Side-chain preferences of a nanobody modelled against a PTS sugar transporter

The target was a PTS sugar transporter from Actinomycetes, or possibly one domain of it, with the sequence: MSTADAIISGLGGAANIVEIEACITRLRTEVKDGSLVDEAALKAAGAHGVLRSGSVVQVVVGPVADTLAEDIEDLL

The binder was a 121-residue nanobody, which started as: EVQLVESGGGLVQAGGSLRLSCAASGRTDGILGMGWFRQAPGKERTFVARILWKSGATYYADSVKGRFTISRDNAKNTVYLQMNSLKPEDTAIYYCAALDRIATHRIRHYWGQGTQVTVSS

Here is the predicted structure of the unmutated complex.
């Protein structure tokens, strides 16, 4: 199971993800249903932090954010 | 920005076949790929198949491998899902999805309205 797979699962699955943007060290995501987001799973996948504001979930992943976003693109 | 219209759903007996179509319109120059998800009654929407626009690479959920084939019309923004050897477990609303690059490192999902597939035993 790749890091990208684990992050998608922690965000509630591919169908729960509306938008993803890589911002330097963060994945800024918009999800359909925030209650499906599993912060503990995201941290287990390697996230340094998770910031939640309504349907927006920012996952702090460090300098690999761009590479990780590209990996996620292939799985969505 | 992107509109997706599915067609081809219906009622079919187990063992039968259906072909779904999905046409993309609007601002389509950023599309990275298109695919299909499905949602059975009382369950979450799950991945079925995807085709990447540039490479033509295809991906399938394990439950449909060998039975379903995703393809595209190279001249159109249209994808097809050929569903063979259908089982009652395939009964679901099938949703077309498109992955669109709206800026550098920024991607968005777009969804169609869904088309019902019902497989009777």
């Amino acid at each position: 199971m790749s890091t990208a797979d684990a992050i998608i699962s922690g965000l509630g699955g591919a169908a729960n993800i509306v938008e993803i943007e890589a911002c330097i060290t963060r994945l800024r995501t918009e999800v359909k249903d925030g209650s499906l987001v599993d912060e503990a799973a995201l941290k287990a996948a390697g996230a340094h932090g998770v910031l939640r504001s309504g349907s927006v979930v920012q996952v702090v992943v460090g300098p690999v954010a761009d590479t990780l976003a590209e990996d996620i693109e292939d799985l969505l | 920005e992107v509109q997706l219209v599915e067609s081809g759903g219906g009622l079919v007996q187990a063992g039968g076949s259906l072909r779904l179509s999905c046409a993309a319109s609007g601002r389509t120059d950023g599309i990275l790929g298109m695919g299909w998800f499905r949602q059975a009654p009382g369950k979450e929407r799950t991945f079925v198949a995807r085709i990447l626009w540039k490479s033509g690479a295809t991906y399938y959920a394990d439950s449909v491998k060998g039975r379903f084939t995703i393809s595209r019309d190279n001249a159109k923004n249209t994808v097809y899902l050929q569903m063979n050897s259908l089982k009652p477990e395939d009964t679901a609303i099938y949703y077309c999805a498109a992955l669109d690059r709206i800026a550098t490192h920024r991607i968005r999902h777009y969804w169609g309205q869904g088309t019902q597939v019902t497989v009777s035993s």

The site on the target comprised a strand from V18 to A22, a helical stretch from D66 to L75, the terminal L76, and neighbours such as A14 and A15. It was rich in acidic side chains, including E19, E21, D66, E73 and D74. In the starting design, binder CDR3 residues H105, I107 and H109 paired with the target strand through backbone hydrogen bonds, while R106 and R108 formed salt bridges with target E19. Binder L32, R50, L99 and R101 met the end of the target helix, and framework residues F37, R45 and W111 rested against target A15.

Residues are numbered sequentially along each chain, without an antibody numbering scheme. All structures and binding effects described here were model predictions, and experiments might show something different. Each design was made from the best design so far and compared with it.

The first design, I107F+H109F in CDR3, was predicted to bind far worse than the start. Binder I107 had paired with the backbone of target I20 and lain against E73, while H109 had hydrogen-bonded to the backbone of target I17 and V18 and touched L76. The variant could not be placed reliably on the target. Two phenyl rings may have disturbed the strand pairing, but the loss could not be assigned to either swap.

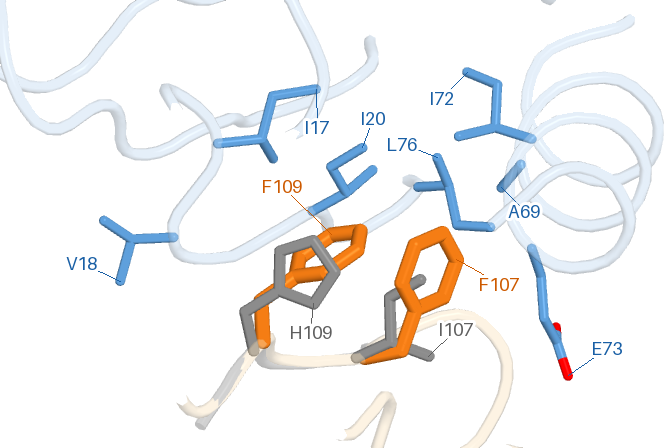
I107F+H109F near target I17, V18, I20, E73 and L76, with old side chains in gray, new ones in orange and target residues in blue. Only one of the repeated predictions is pictured each time, with dashes for its possible hydrogen bonds; only those that persist from model to model count as bonds in the text.

H105K, also in CDR3, scored far above the start. The histidine had paired with the backbone of target A22 and rested against A22 and D66. Lysine kept these contacts and added a salt bridge with D66. Since histidine is mostly uncharged at neutral pH, the gain probably came from placing a full positive charge beside the aspartate. K105 was carried forward.

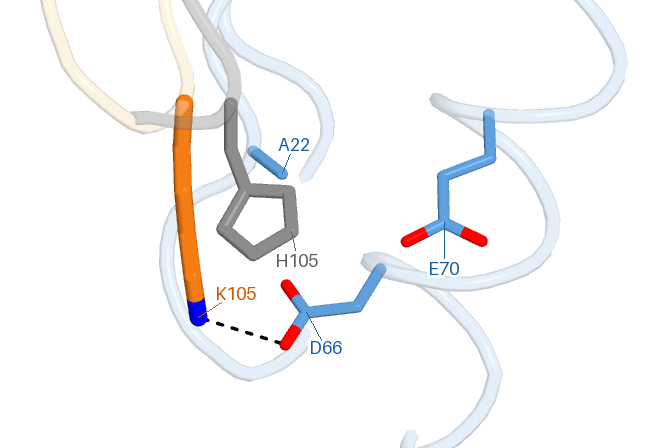
H105K with target A22, D66 and E70.

K105L+I107F was predicted to be strongly deleterious. Binder L105 retained the backbone bond to target A22 and reached E70, but could not form the salt bridge with D66. F107 kept the contacts with target I20 and E73 and added A69. The extra packing evidently did not compensate for what was lost, although this design alone could not separate the two swaps.

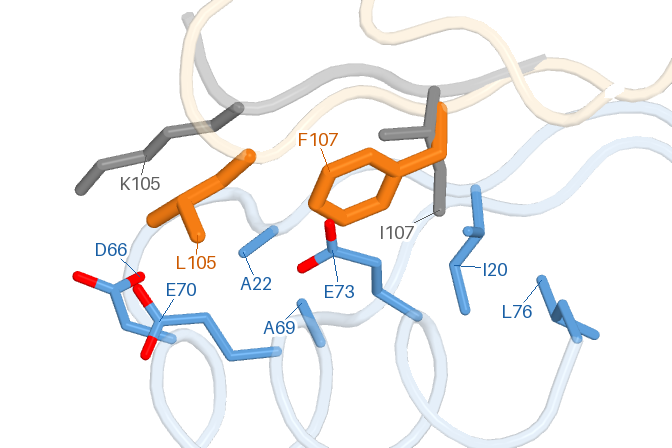
K105L+I107F with target I20, A22, D66, A69, E70 and E73.

On its own, I107F was expected to hurt binding. The ring preserved the backbone bond to target I20 and extended the packing from I20 and E73 to A69, I72 and L76. Elsewhere, binder R50 no longer lay against target L75, though other contacts appeared. These changes did not clearly explain the decline, and a larger contact surface was no guarantee of improvement.

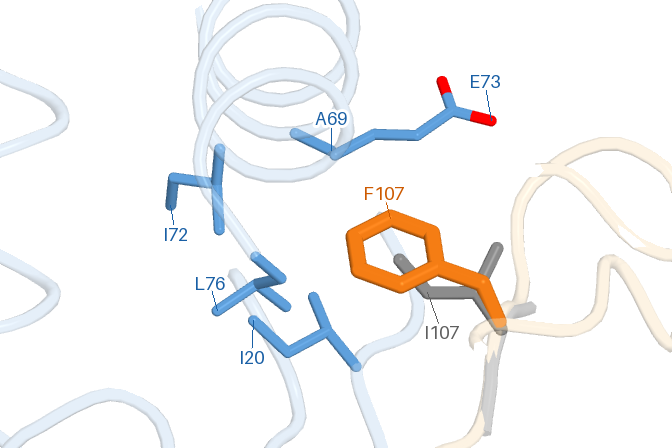
I107F with target I20, A69, I72, E73 and L76.

With I107P, the nanobody was predicted to bind far worse. No dependable pose was found to replace that of the isoleucine, whose backbone had paired with target I20. Proline lacks an amide hydrogen and restricts backbone shape, so it plausibly broke the pairing between CDR3 and the target strand.

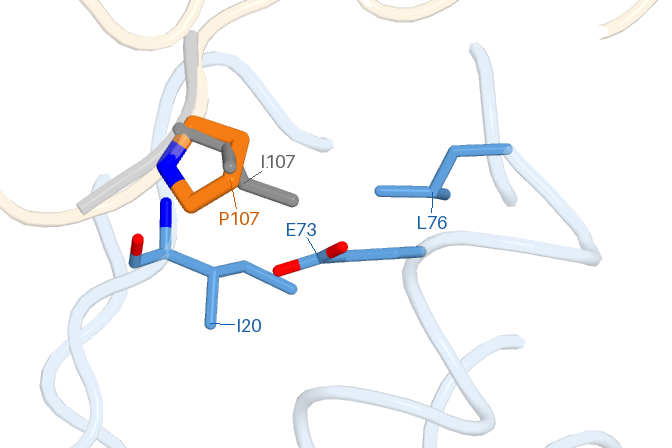
I107P laid onto the earlier design's pose, with target I20, E73 and L76.

The single swap K105L scored far below the best design so far. Leucine still paired with target A22 and touched both A22 and D66, but the salt bridge was gone. Histidine and leucine had now both made these contacts and fallen well short of lysine, which suggested that charge was what mattered beside target D66.

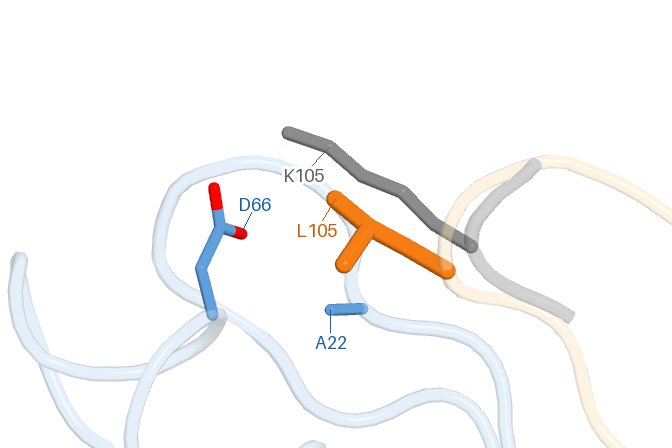
K105L with target A22 and D66.

L52I+L99V, spanning CDR2 and CDR3, was predicted to be neutral. At binder position 52, isoleucine only grazed target D74, as leucine had. At position 99, the shorter valine kept its contact with target L76 but no longer reached E73. Both swaps preserved aliphatic character, which may be why the pair was tolerated. Neither was retained.

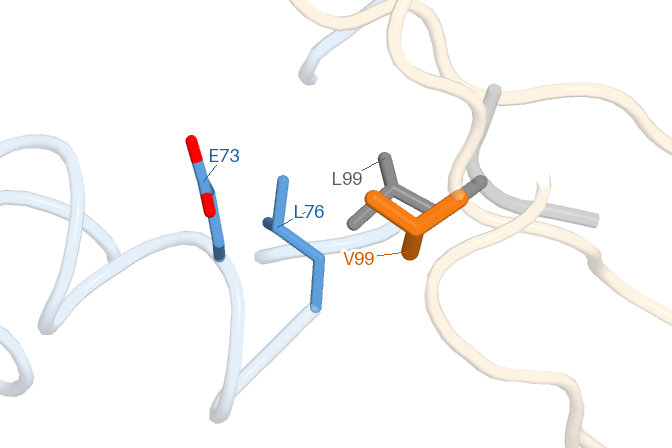
L99V with target E73 and L76.

L52K was expected to help. Where leucine had hardly met the target, lysine lay against D74 and hydrogen-bonded to the backbone of E73 and D74. Carbonyl groups at the C-terminal end of a helix lack their usual partners, and a long side chain ending in a positive charge is well suited to capping them. This probably accounted for the gain, and K52 joined K105 in the best design so far.

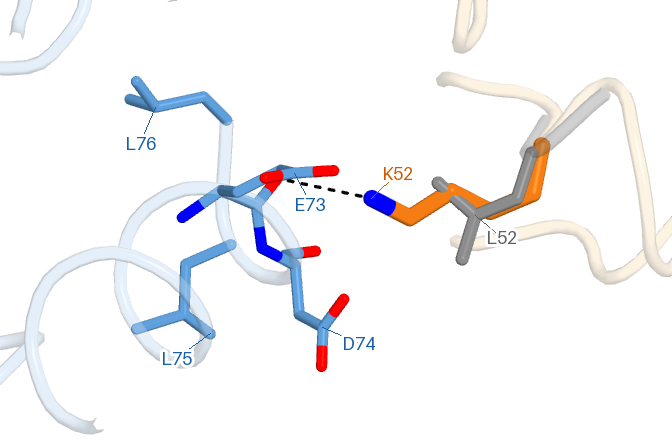
L52K with target E73, D74, L75 and L76.

Nearby in CDR2, R50L was predicted to be highly deleterious. The arginine had hydrogen-bonded to the backbone of target D74 and L75 and rested against L75. With leucine, the position of the binder became uncertain. A shorter side chain with neither charge nor hydrogen-bond donors presumably could not hold the end of the target helix.

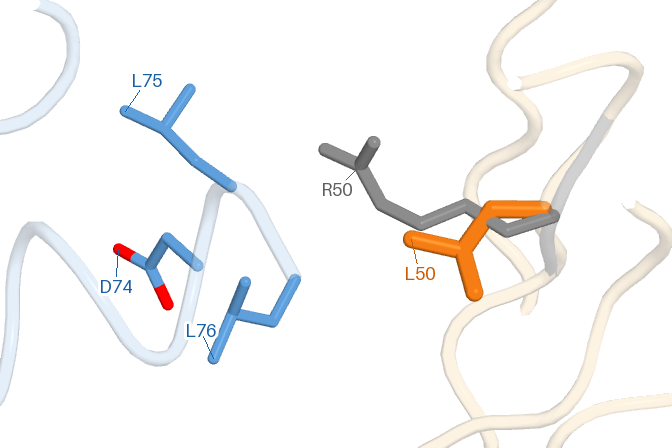
R50L laid onto the earlier design's pose, with target D74, L75 and L76.

The design carrying I107M was predicted to bind worse. Methionine maintained the backbone bond to target I20 and the contact with E73, and also packed against I20. Nothing in these contacts accounted for the result, although an unbranched, flexible side chain may have supported the strand conformation less well than isoleucine.

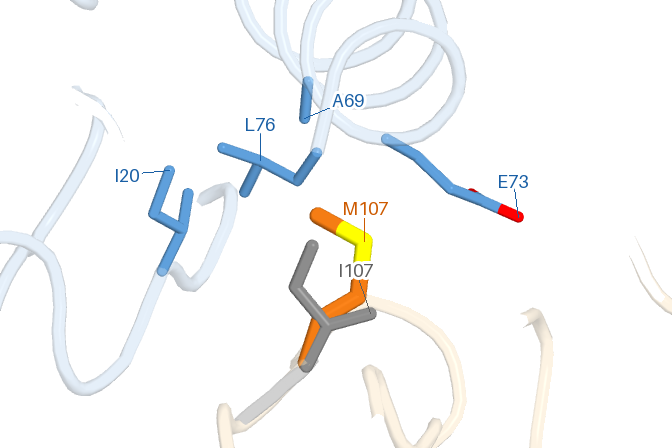
I107M with target I20, A69, E73 and L76.

R108F in CDR3 was expected to hurt binding severely. The arginine had lain across target V18 and E19 and formed a salt bridge with E19, whereas the variant yielded no trustworthy complex. A phenyl ring offers bulk but cannot pair with a carboxylate, so the loss of charge was a likely cause.

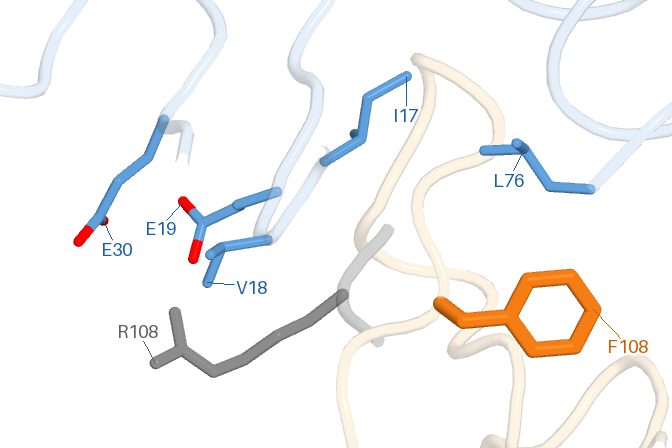
R108F laid onto the earlier design's pose, with target V18, E19 and E30.

G33T+I107F was predicted to be beneficial. In CDR1, G33 had made no lasting contact, whereas threonine packed against target L76 and hydrogen-bonded to its backbone. F107 kept the pairing with target I20 and covered I20, A69, I72 and E73, and binder R108 gained a salt bridge with target E30.

Because I107F alone had been unfavorable, it was tempting to credit the threonine. However, G33T was never tested alone, and the earlier comparison had been made before K52 was present. The gain therefore belonged to the pair, and both swaps were carried forward.

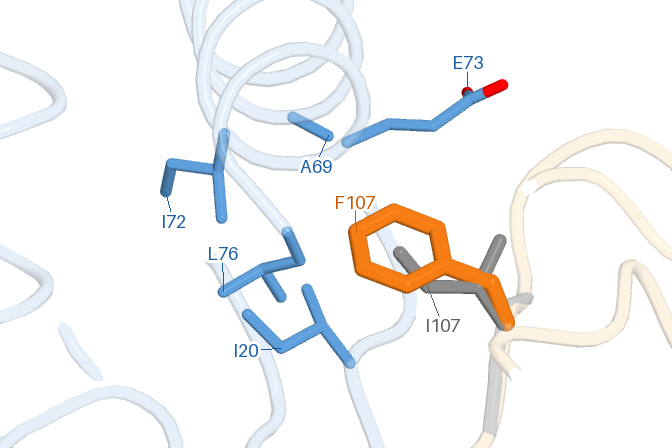
I107F with target I20, A69, I72, E73 and L76.

I102L in CDR3 scored far below the best design so far. Isoleucine had packed against target E19, which leucine scarcely reached, and binder T33 and K52 both lost their hydrogen bonds to the backbone of target L76. The direct change seemed too small for so large an effect. Moving the branch point of the side chain may have altered the loop and shifted the whole binder.

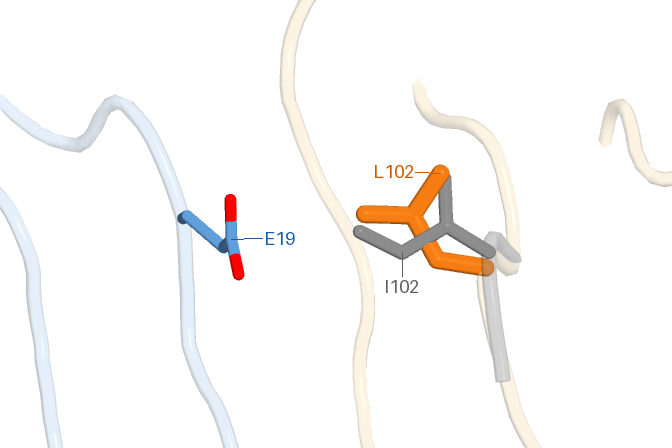
I102L with target E19.

R101Y+R108G was predicted to bind much worse. Binder R101 had formed a salt bridge with target E73, and R108 had bridged to E19 and E30. Without these CDR3 arginines, no convincing pose emerged. Removing positive charge opposite both the helix and the strand was a plausible cause, consistent with R108F, though the share due to each swap remained unknown.

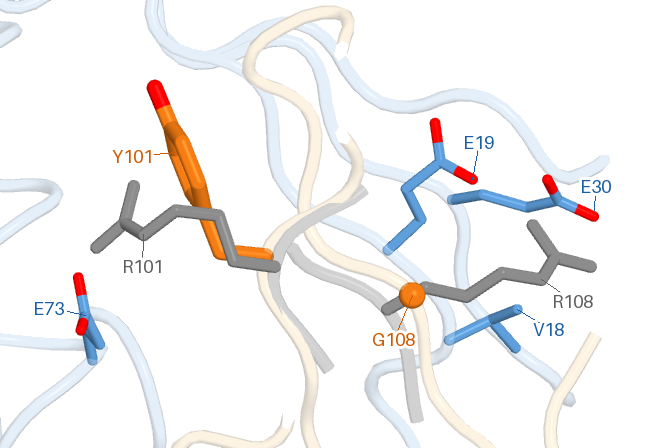
R101Y+R108G laid onto the earlier design's pose, with target V18, E19, E30 and E73.

R101D+F107Y was expected to hurt. Aspartate gave up the salt bridge with target E73 and made no stable contact, while tyrosine kept the backbone pairing but no longer touched target I72. Binder K52 gained salt bridges with target E73 and D74, yet both it and T33 lost their bonds to L76. Either the reversed charge or the added hydroxyl near a hydrophobic patch could have contributed.

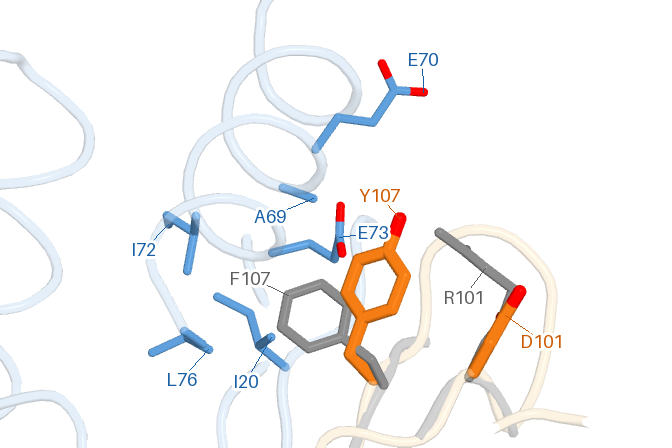
R101D+F107Y with target I20, A69, I72 and E73.

The CDR3 swap R106K was predicted to be neutral. Like arginine, lysine lay against target E19 and E21 and formed a salt bridge with E19. Either long, basic side chain appeared adequate here, and R106 stayed in place.

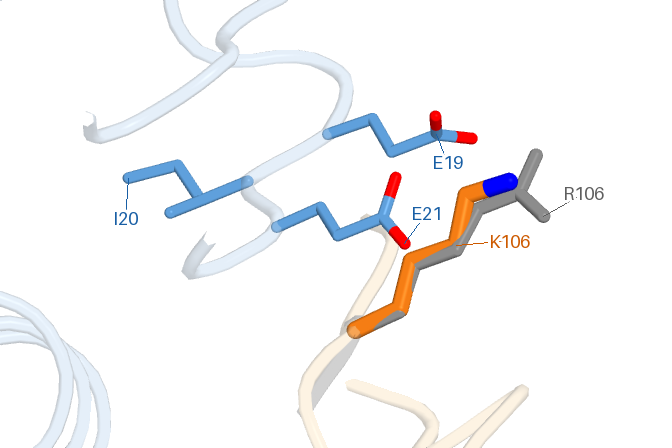
R106K with target E19, I20 and E21.

L99D was predicted to be strongly deleterious. Leucine had packed against target E73 and L76, whereas aspartate lost L76 and brought a negative charge close to E73. Binder T33 also came away from target L76. Since valine had been tolerated alongside L52I, charge repulsion and the loss of hydrophobic contact were likelier explanations than the smaller size.

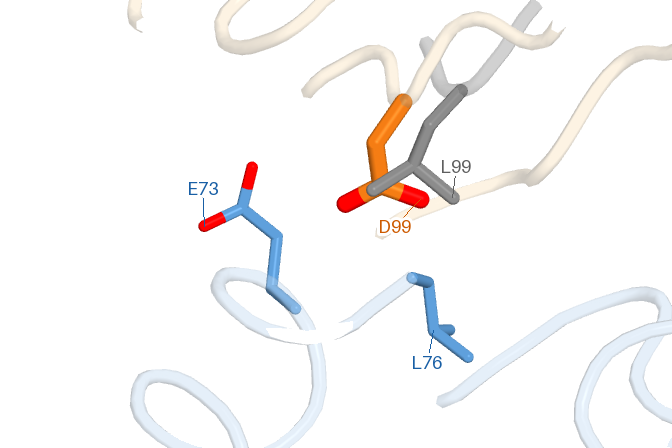
L99D with target E73 and L76.

R50V scored far below the best design so far. Arginine had packed against target L75 and hydrogen-bonded to its backbone, but valine only brushed L76. Binder K52 also lost its bond to target E73, and T33 its packing against L76. Together with R50L, this suggested that a short hydrophobic group could not replace the reach and hydrogen bonding of arginine.

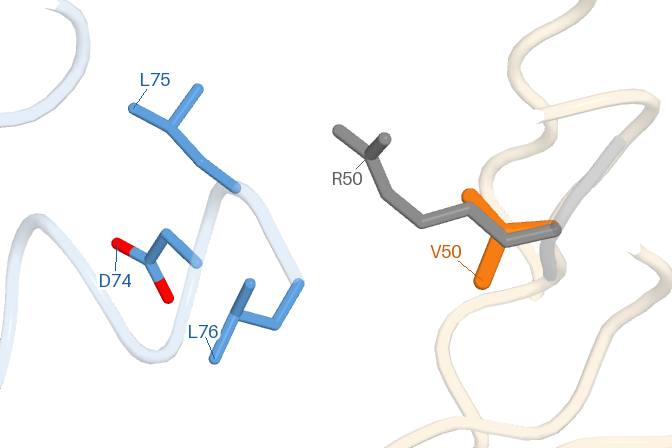
R50V with target D74, L75 and L76.

The best design overall carried G33T+L52K+H105K+I107F. It had a confidently modelled interface and was predicted to bind far better than the start. Its sequence was: EVQLVESGGGLVQAGGSLRLSCAASGRTDGILTMGWFRQAPGKERTFVARIKWKSGATYYADSVKGRFTISRDNAKNTVYLQMNSLKPEDTAIYYCAALDRIATKRFRHYWGQGTQVTVSS

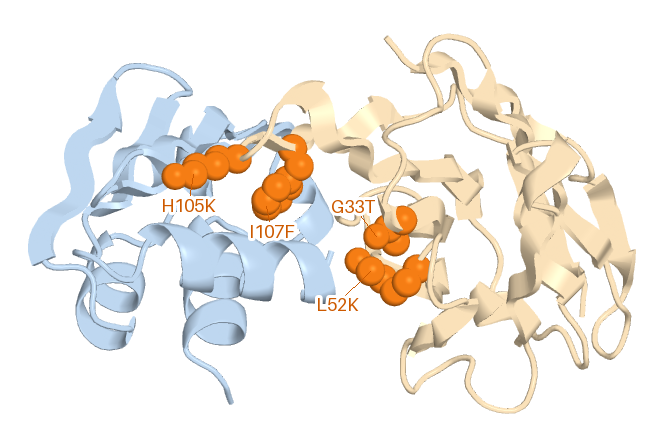
The whole final complex, with the target in pale blue, the binder in pale orange and the side chains that differ from the start as orange spheres.

Taken together, the predictions favored a CDR3 that paired with the target strand through binder positions 105, 107 and 109 and presented positive charge to the surrounding acids. Lysine was preferred at 105 for target D66 and arginine at 108 for E19 and E30, while either served at 106. Binder R101 paired with target E73, although its contribution was never isolated. Position 107 suited a hydrophobic residue, with phenylalanine favored over isoleucine only in the design that also held T33 and K52. Isoleucine was clearly preferred to leucine at 102.

At the end of the target helix, the predictions favored long, basic hydrogen-bond donors, R50 and K52, directed at the backbone from E73 to L76. Binder T33 and an aliphatic residue at 99 packed against target L76. The choices to avoid, on these predictions, were proline within the paired strand, an acidic residue facing target E73, and hydrophobic replacements for the basic side chains at binder positions 50, 105 and 108.